Fitting a nanobody to a histidine triad protein

A protein surface built largely from loops poses a mixed chemical problem. Prolines and isoleucines offer greasy patches to cover, but exposed backbone and charged side chains lie among them, and these are costly to pull away from water without supplying a new partner. Such a site, on a bacterial histidine triad nucleotide-binding protein, was the target of this nanobody design. All structures were computed, and every outcome reflects an assessment of the modelled interface rather than a measurement.

The target sequence: MCDCIFCKIVKGDIPSPRLYEDENFIVIRDINPLCKVHDLIITKKHIKSVNEIEKEDEKVFASLFTVAKKIAALENMSESGYRVVVNSGKDSGQAVPHFHAHVLGGEDLKGKLQGM

The starting nanobody: QVQLQESGGGLVQAGSSLRLACAATGSISSLLLMGWYRQAPGKQRGMVAIIYSNGLTFYADSVKGRFTISRDNAKNTVYLQMNSLKPEDTATYYCHAYRNYDYGIPESELDYWGQGTQVTVSS

Modelled complex:
Amino acid sequence: MCDCIFCKIVKGDIPSPRLYEDENFIVIRDINPLCKVHDLIITKKHIKSVNEIEKEDEKVFASLFTVAKKIAALENMSESGYRVVVNSGKDSGQAVPHFHAHVLGGEDLKGKLQGM
Amino acid sequence: QVQLQESGGGLVQAGSSLRLACAATGSISSLLLMGWYRQAPGKQRGMVAIIYSNGLTFYADSVKGRFTISRDNAKNTVYLQMNSLKPEDTATYYCHAYRNYDYGIPESELDYWGQGTQVTVSS
């Protein structure tokens, strides 16, 4: 069923460096960051990708960018700027089949993030 | 595929130390984390310690300050140093590894378990 690493982290079966949690999301630091700040906004519900979002899931995603804004503020990137990236499927580089959005910043990202 | 081989278990007196080792072989370049779980008779299996590929560690509250997890990247081996052992630490200790995702890997092939090694702590 749901044995992916993000499901286990959401349940607390595998501990992680959590920054934030609400009823729909957890936010953790990426173990292998691609830039100075690399955080992951992870849905508590196991939704495999953008392509698997259904009508009843829309309420979950209503606050996605509000959470990203909060994370950017916690990471002191509100003024300097940040990138929010969601990958869907193989060619995008999505590795974990559980919806997550990347929040990236803390340095100049122009021309960077190959393999994101 | 990843294979995990545990060693270092045994029978010791309370207050003693043991060092468990778990060697990972096979497709080991893609491991995200390794760790130790334990299960005593009649109890649920529980996390003891994990170490991520970047060196970040986590411990169960019951073992903090007494147990240390570490890894030797050259040998693809993780160790559990268990100091000040108590009878309550008696359990079968299982090595666990979770691999990094790669496209096309079934979810059922993402984690691996060793066969377990017995640790018995007598008073």

Residues are numbered sequentially along each chain, not by an antibody scheme. Of the nanobody's three binding loops, CDR1 initially touched target Ile5, and CDR2 covered target Pro15 to Pro17 and Ile31. CDR3 stretched from the target helix bearing Ile5 and Lys8 to the region between Lys90 and Pro97. Each candidate carried one mutation and was compared with the baseline, the best design up to that point.

Tyr101→Glu, in CDR3, gave a predicted gain and became the baseline. The tyrosine had hydrogen-bonded to the backbone of target Ile5 and rested against Cys4, Ile5, Ala95, Val96 and Pro97. Glutamate kept the bond and gave up only Ala95 and Pro97, while binder Glu107 picked up target Asp3. A carboxylate is a good partner for backbone NH groups, which may have outweighed the lost packing.

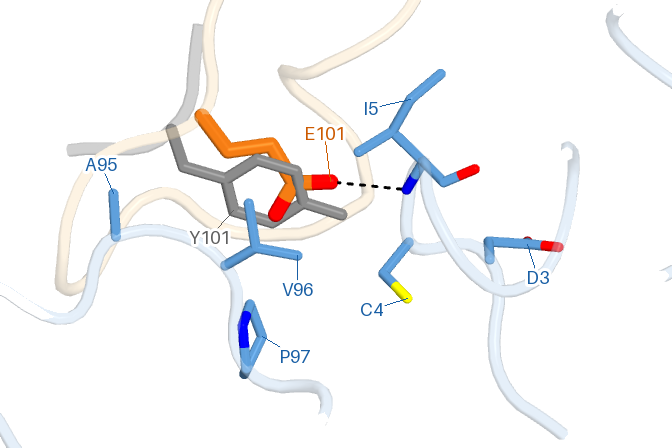
Tyr101→Glu, with the old side chain in gray, the new one in orange, and target residues including Cys4, Ile5 and Val96 in blue. In every panel, a dashed line is a polar contact in that particular model; the description keeps to bonds found in a majority of the models.

Leu56→Lys, in CDR2, was predicted to weaken binding greatly. Leucine had leaned on target Pro17, whereas lysine found no lasting partner, and binder Phe58 lost touch with target Ser16. The nonpolar proline ring probably offered nothing to a flexible, charged chain.

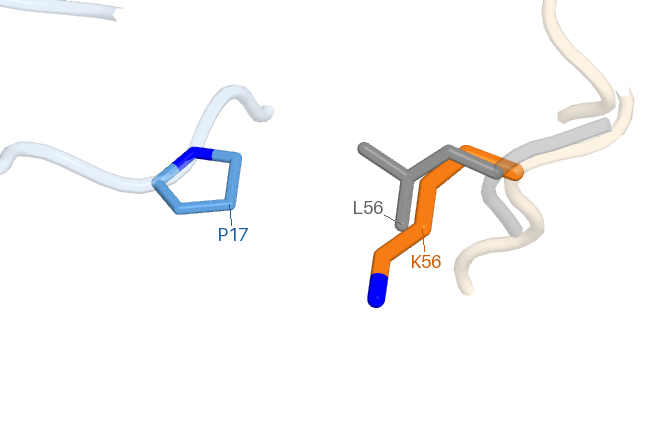
Leu56→Lys beside target Pro17.

Tyr52→Pro, also in CDR2, brought a large predicted loss. Tyrosine had hydrogen-bonded to the backbone of target Pro15 and covered Ile31. The variant could not be placed reliably on the target, so its contacts were unknown. Proline lacks both the reach and the hydroxyl, and may also have distorted the loop.

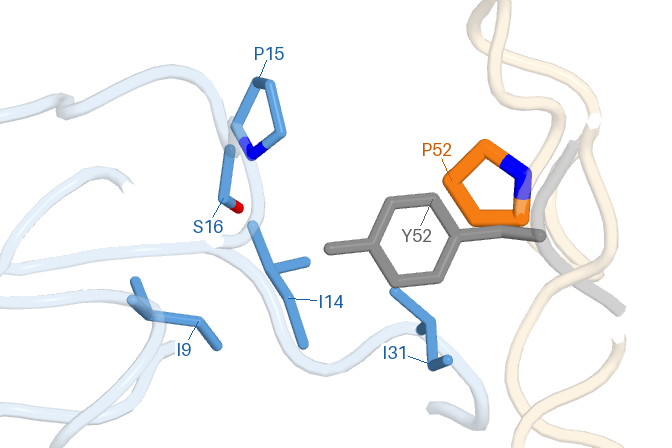
Tyr52→Pro near target Ile14, Pro15 and Ile31.

In CDR1, Leu33→Pro made a far poorer predicted binder. The baseline's leucine lay against target Ile14, but with proline no trustworthy complex emerged. The cause could have been lost hydrophobic contact, a constrained backbone, or both.

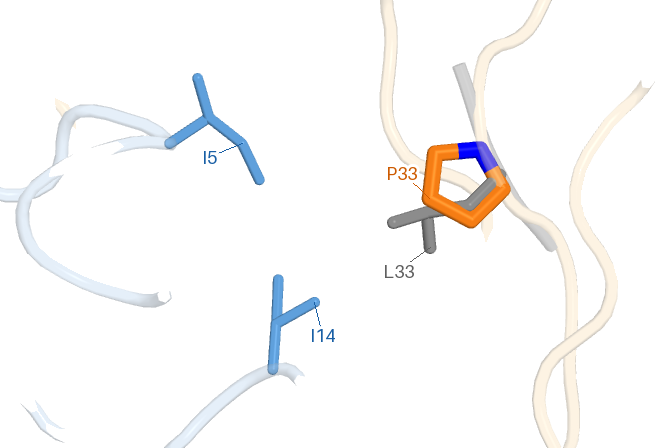
Leu33→Pro superimposed on the baseline's pose, with target Ile5 and Ile14.

Tyr103→Arg, in CDR3, was predicted to diminish binding sharply. The ring had sat against target Gly89 and Lys90, and with arginine the binding arrangement became uncertain. Trading an aromatic face for a positive charge near a lysine was plausibly a poor chemical match.

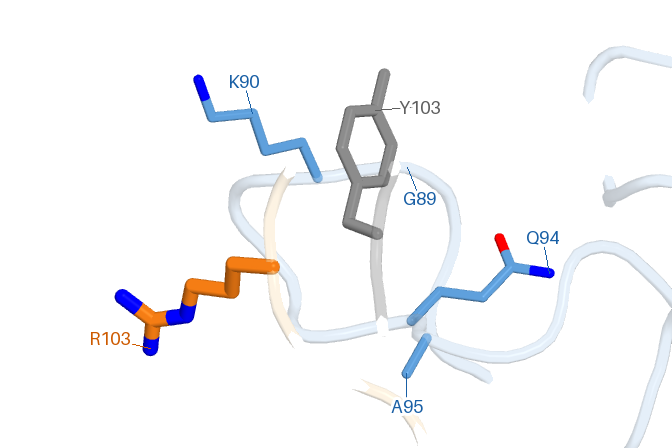
Tyr103→Arg with target Gly89, Lys90, Gln94 and Ala95.

Asn54→Gly, in CDR2, led to a predicted loss. Asparagine had touched target Ile31, while glycine, having no side chain, made no consistent contact. The extra backbone freedom may also have loosened the loop.

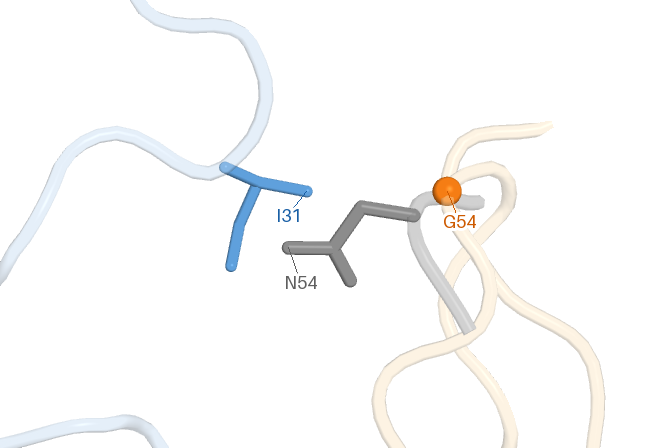
Asn54→Gly next to target Ile31.

At the same position, Asn54→Asp was predicted to be harmful. Aspartate met target Ile31 just as asparagine had, so the contacts did not explain the result. One possibility is that a charge was less welcome than a neutral amide beside that greasy side chain.

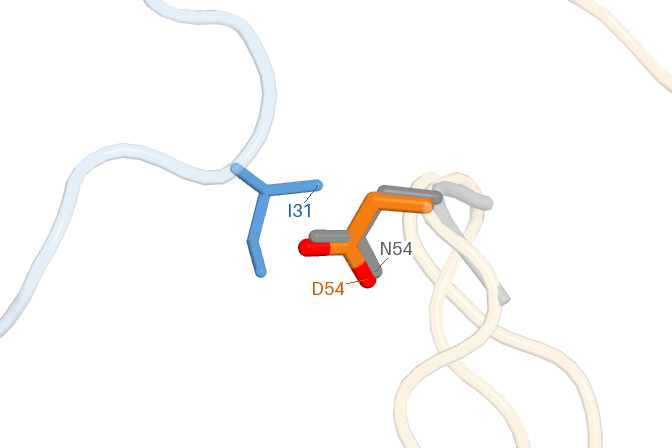
Asn54→Asp next to target Ile31.

Tyr103→Pro produced a large predicted loss. Proline touched target Gly93 in place of Gly89 and Lys90, and binder Asn100 gained a hydrogen bond to target Asn32. However, binder Leu32 came off target Ile5, and binder Tyr98 lost its packing with target Lys8 and its bond to the Asp3 backbone. Such scattered changes suggested that the nanobody had shifted on the site.

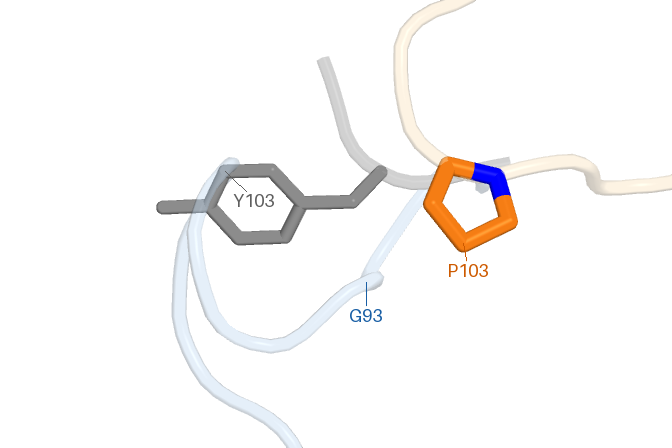
Tyr103→Pro near target Gly93, with the baseline binder superimposed on the new pose.

With Ile50→Phe, in CDR2, the candidate was a much poorer predicted binder. Both side chains pressed against target Pro15, leaving no clear cause among the contacts. The larger, rigid ring may have fitted badly into a space that suited isoleucine, despite being hydrophobic too.

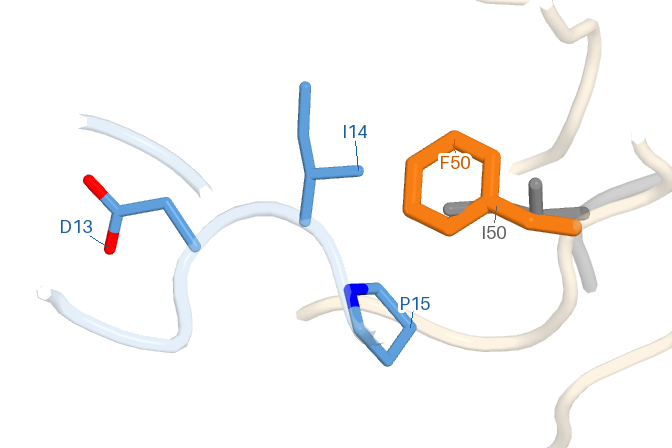
Ile50→Phe alongside target Asp13, Ile14 and Pro15.

Phe58→Val, further along CDR2, was predicted to weaken binding. Phenylalanine had spanned target Pro15, Ser16 and Pro17, but valine reached only Pro15. Binder Tyr37 gained a hydrogen bond to the backbone of target Asp13, and binder Tyr98 met target Ile14, apparently without compensating. Aromatic rings stack well against prolines, and valine was probably too small to substitute.

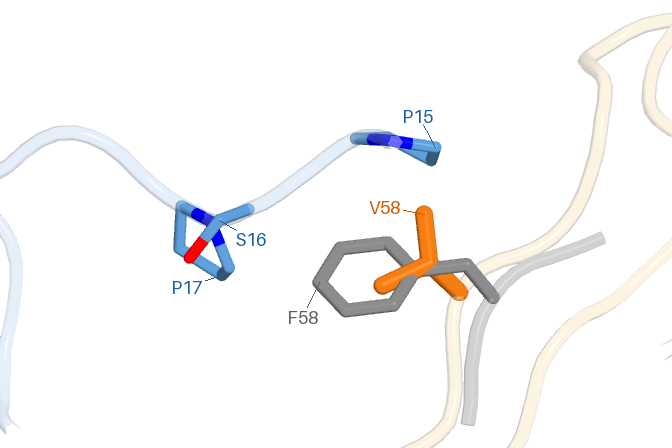
Phe58→Val with target Pro15, Ser16 and Pro17.

Tyr98→Gln, in CDR3, was predicted to be very harmful. Tyrosine had hydrogen-bonded to the target backbone at Asp3 and Ile5 while lying against Ile5 and Lys8. Glutamine instead touched target Ile5 and Ile14 and hydrogen-bonded to Lys8, and binder Tyr37 bonded to the backbone of target Asp13. These new interactions seemingly could not replace the ring, the original backbone bonds, or both.

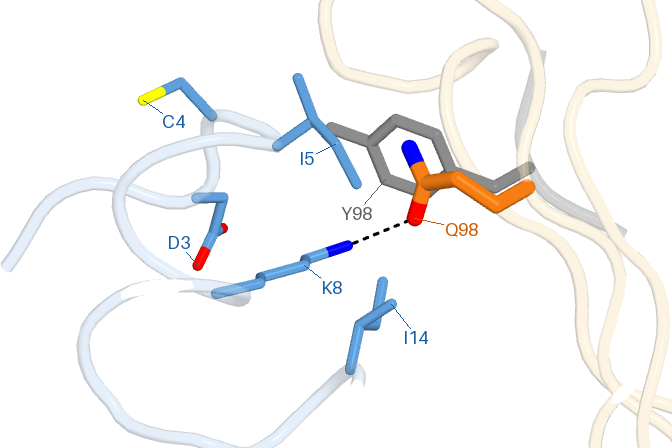
Tyr98→Gln among target Asp3, Ile5, Lys8 and Ile14.

Leu32→Gln, in CDR1, caused a steep predicted loss. In the baseline, leucine nestled against target Ile5 and Ile31, which glutamine only grazed. The two side chains are similar in size, so the likely problem was a polar amide between hydrocarbon neighbours.

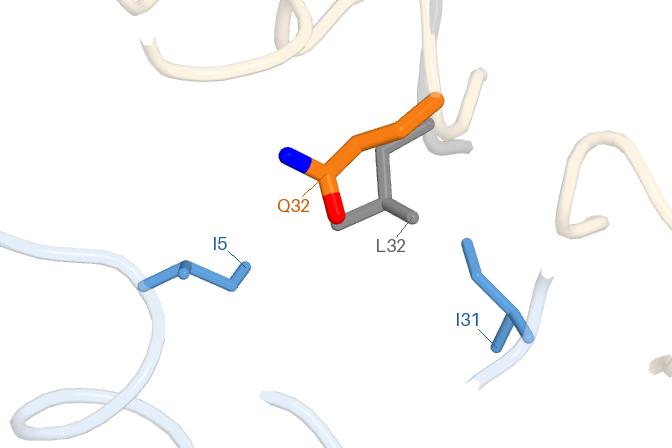
Leu32→Gln with target Ile5 and Ile31.

Tyr52→Val was predicted to diminish binding greatly, and no dependable placement of the variant emerged. Valine's side chain cannot make tyrosine's hydrogen bond to the target Pro15 backbone and has less surface to offer Ile31. Since valine fared badly without proline's backbone restriction, losing the tyrosine itself probably mattered in both candidates.

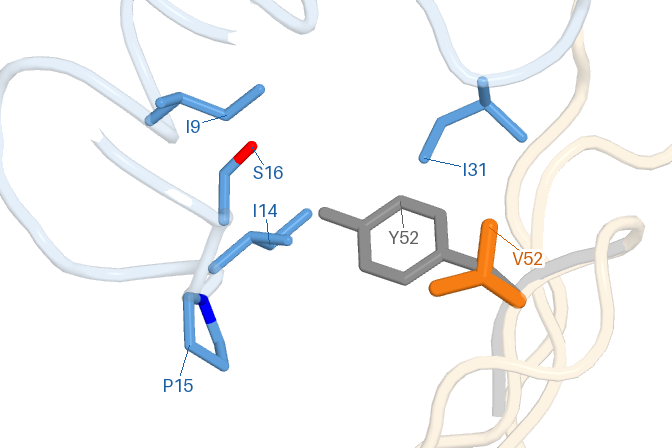
Tyr52→Val superimposed on the baseline's pose, near target Ile14, Pro15 and Ile31.

Tyr103→Trp was predicted to boost binding, and it joined Glu101 in the new baseline. Tryptophan retained tyrosine's contacts with target Gly89 and Lys90 and extended to Lys48, Gln94 and Pro97. Its backbone also hydrogen-bonded to that of target Ala95. Alongside the arginine and proline results, this suggested a patch that rewarded a broad aromatic surface.

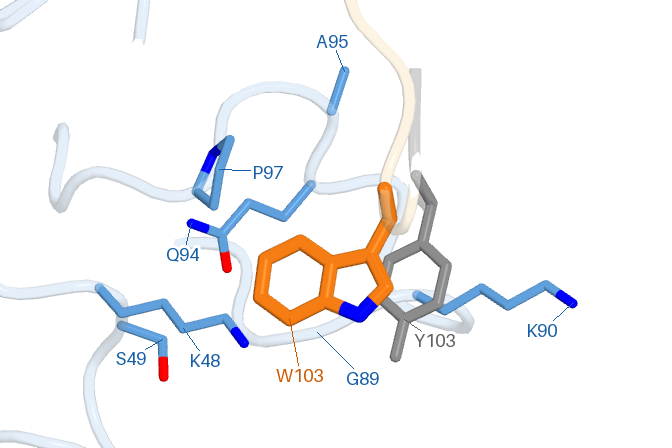
Tyr103→Trp among target Lys48, Gly89, Lys90, Gln94, Ala95 and Pro97.

Tyr98→Trp was predicted to be harmless but no real improvement, so Tyr98 stayed. Tryptophan kept the packing against target Ile5 and Lys8 and added Asp3, Cys4 and Ile14. The hydrogen bond to the Ile5 backbone disappeared, as did the salt bridge between binder Asp111 and target Lys8. Wider packing may have offset these polar losses, something the smaller glutamine could not provide.

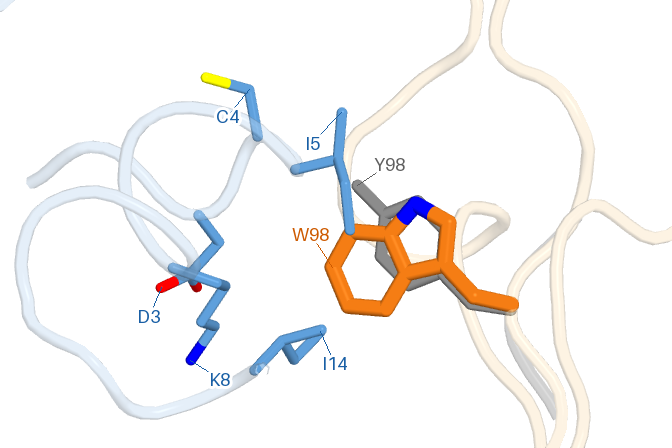
Tyr98→Trp among target Asp3, Cys4, Ile5, Lys8 and Ile14.

Phe58→Asp resulted in a large predicted loss. Of the target's Pro15 to Pro17 stretch, aspartate held only Pro15. Binder Leu32, Leu33 and Ile50 also lost target Ile5, Ile14 and Pro15, respectively, although binder Asn54, Leu56 and Glu101 gained contacts with target Asn32, Ile31 and Pro97. Valine had done less harm, suggesting that charge beside the prolines added to the cost of removing the ring.

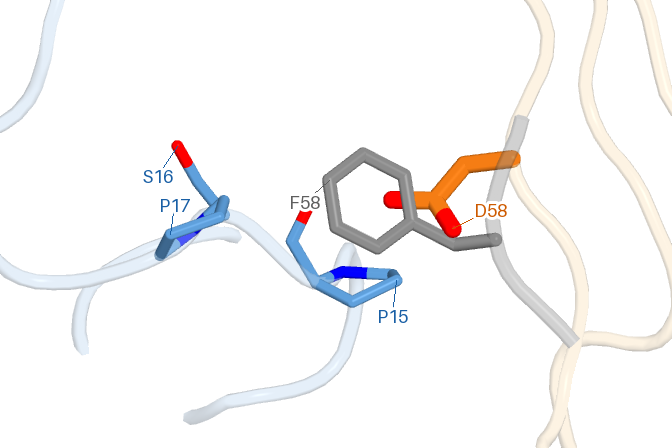
Phe58→Asp with target Pro15, Ser16 and Pro17.

Glu101→Ile made a far poorer predicted binder. Isoleucine still touched target Ile5 and Val96, but lost Cys4 and the hydrogen bond to the Ile5 backbone. Binder Leu32 and Leu33 also parted from target Ile5 and Ile14. Tyrosine and glutamate had both made that bond, so it may have helped seat the neighbouring hydrophobic contacts.

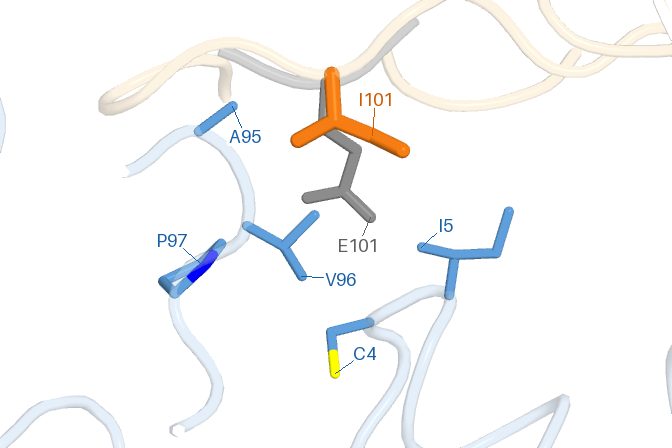
Glu101→Ile near target Cys4, Ile5 and Val96.

The best design overall was Tyr101→Glu/Tyr103→Trp, a far better predicted binder than the starting nanobody, with a confidently modelled interface.

Its sequence: QVQLQESGGGLVQAGSSLRLACAATGSISSLLLMGWYRQAPGKQRGMVAIIYSNGLTFYADSVKGRFTISRDNAKNTVYLQMNSLKPEDTATYYCHAYRNEDWGIPESELDYWGQGTQVTVSS

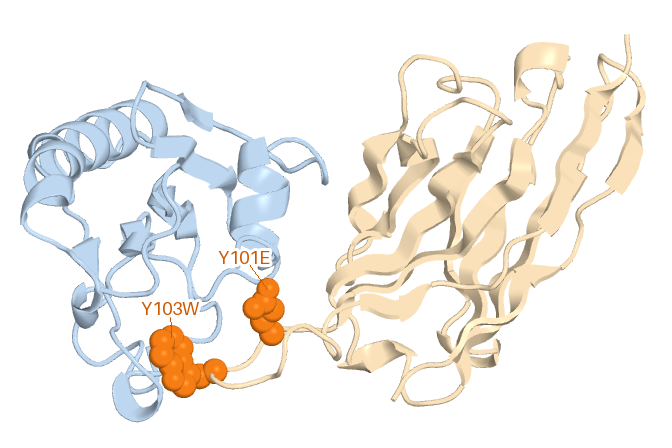
The final complex, with the target in pale blue, the binder in pale orange, and the Tyr101→Glu/Tyr103→Trp side chains as orange spheres.

For this target, the predictions favored closely fitted nonpolar side chains over the isoleucines and prolines: binder Leu32 on target Ile5, Leu33 on Ile14, Ile50 on Pro15, Leu56 on Pro17, and the Phe58 ring across Pro15 to Pro17. They also favored polar groups able to reach the target backbone, with binder Tyr52 bonding to Pro15 and Glu101 to Ile5. Binder position 54 did best with neutral asparagine, position 98 accepted tyrosine or tryptophan, and position 103 preferred tryptophan's broad ring.

The predictions argued against proline at binder positions 33, 52 and 103, against the charges tried at 54, 56, 58 and 103, and against a polar amide at 32. Shrinking the aromatic residues, enlarging position 50 to phenylalanine, and making position 101 purely hydrophobic were also disfavored. The preferred binder covered the greasy patches with side chains of matching size while giving the exposed backbone its hydrogen-bond partners.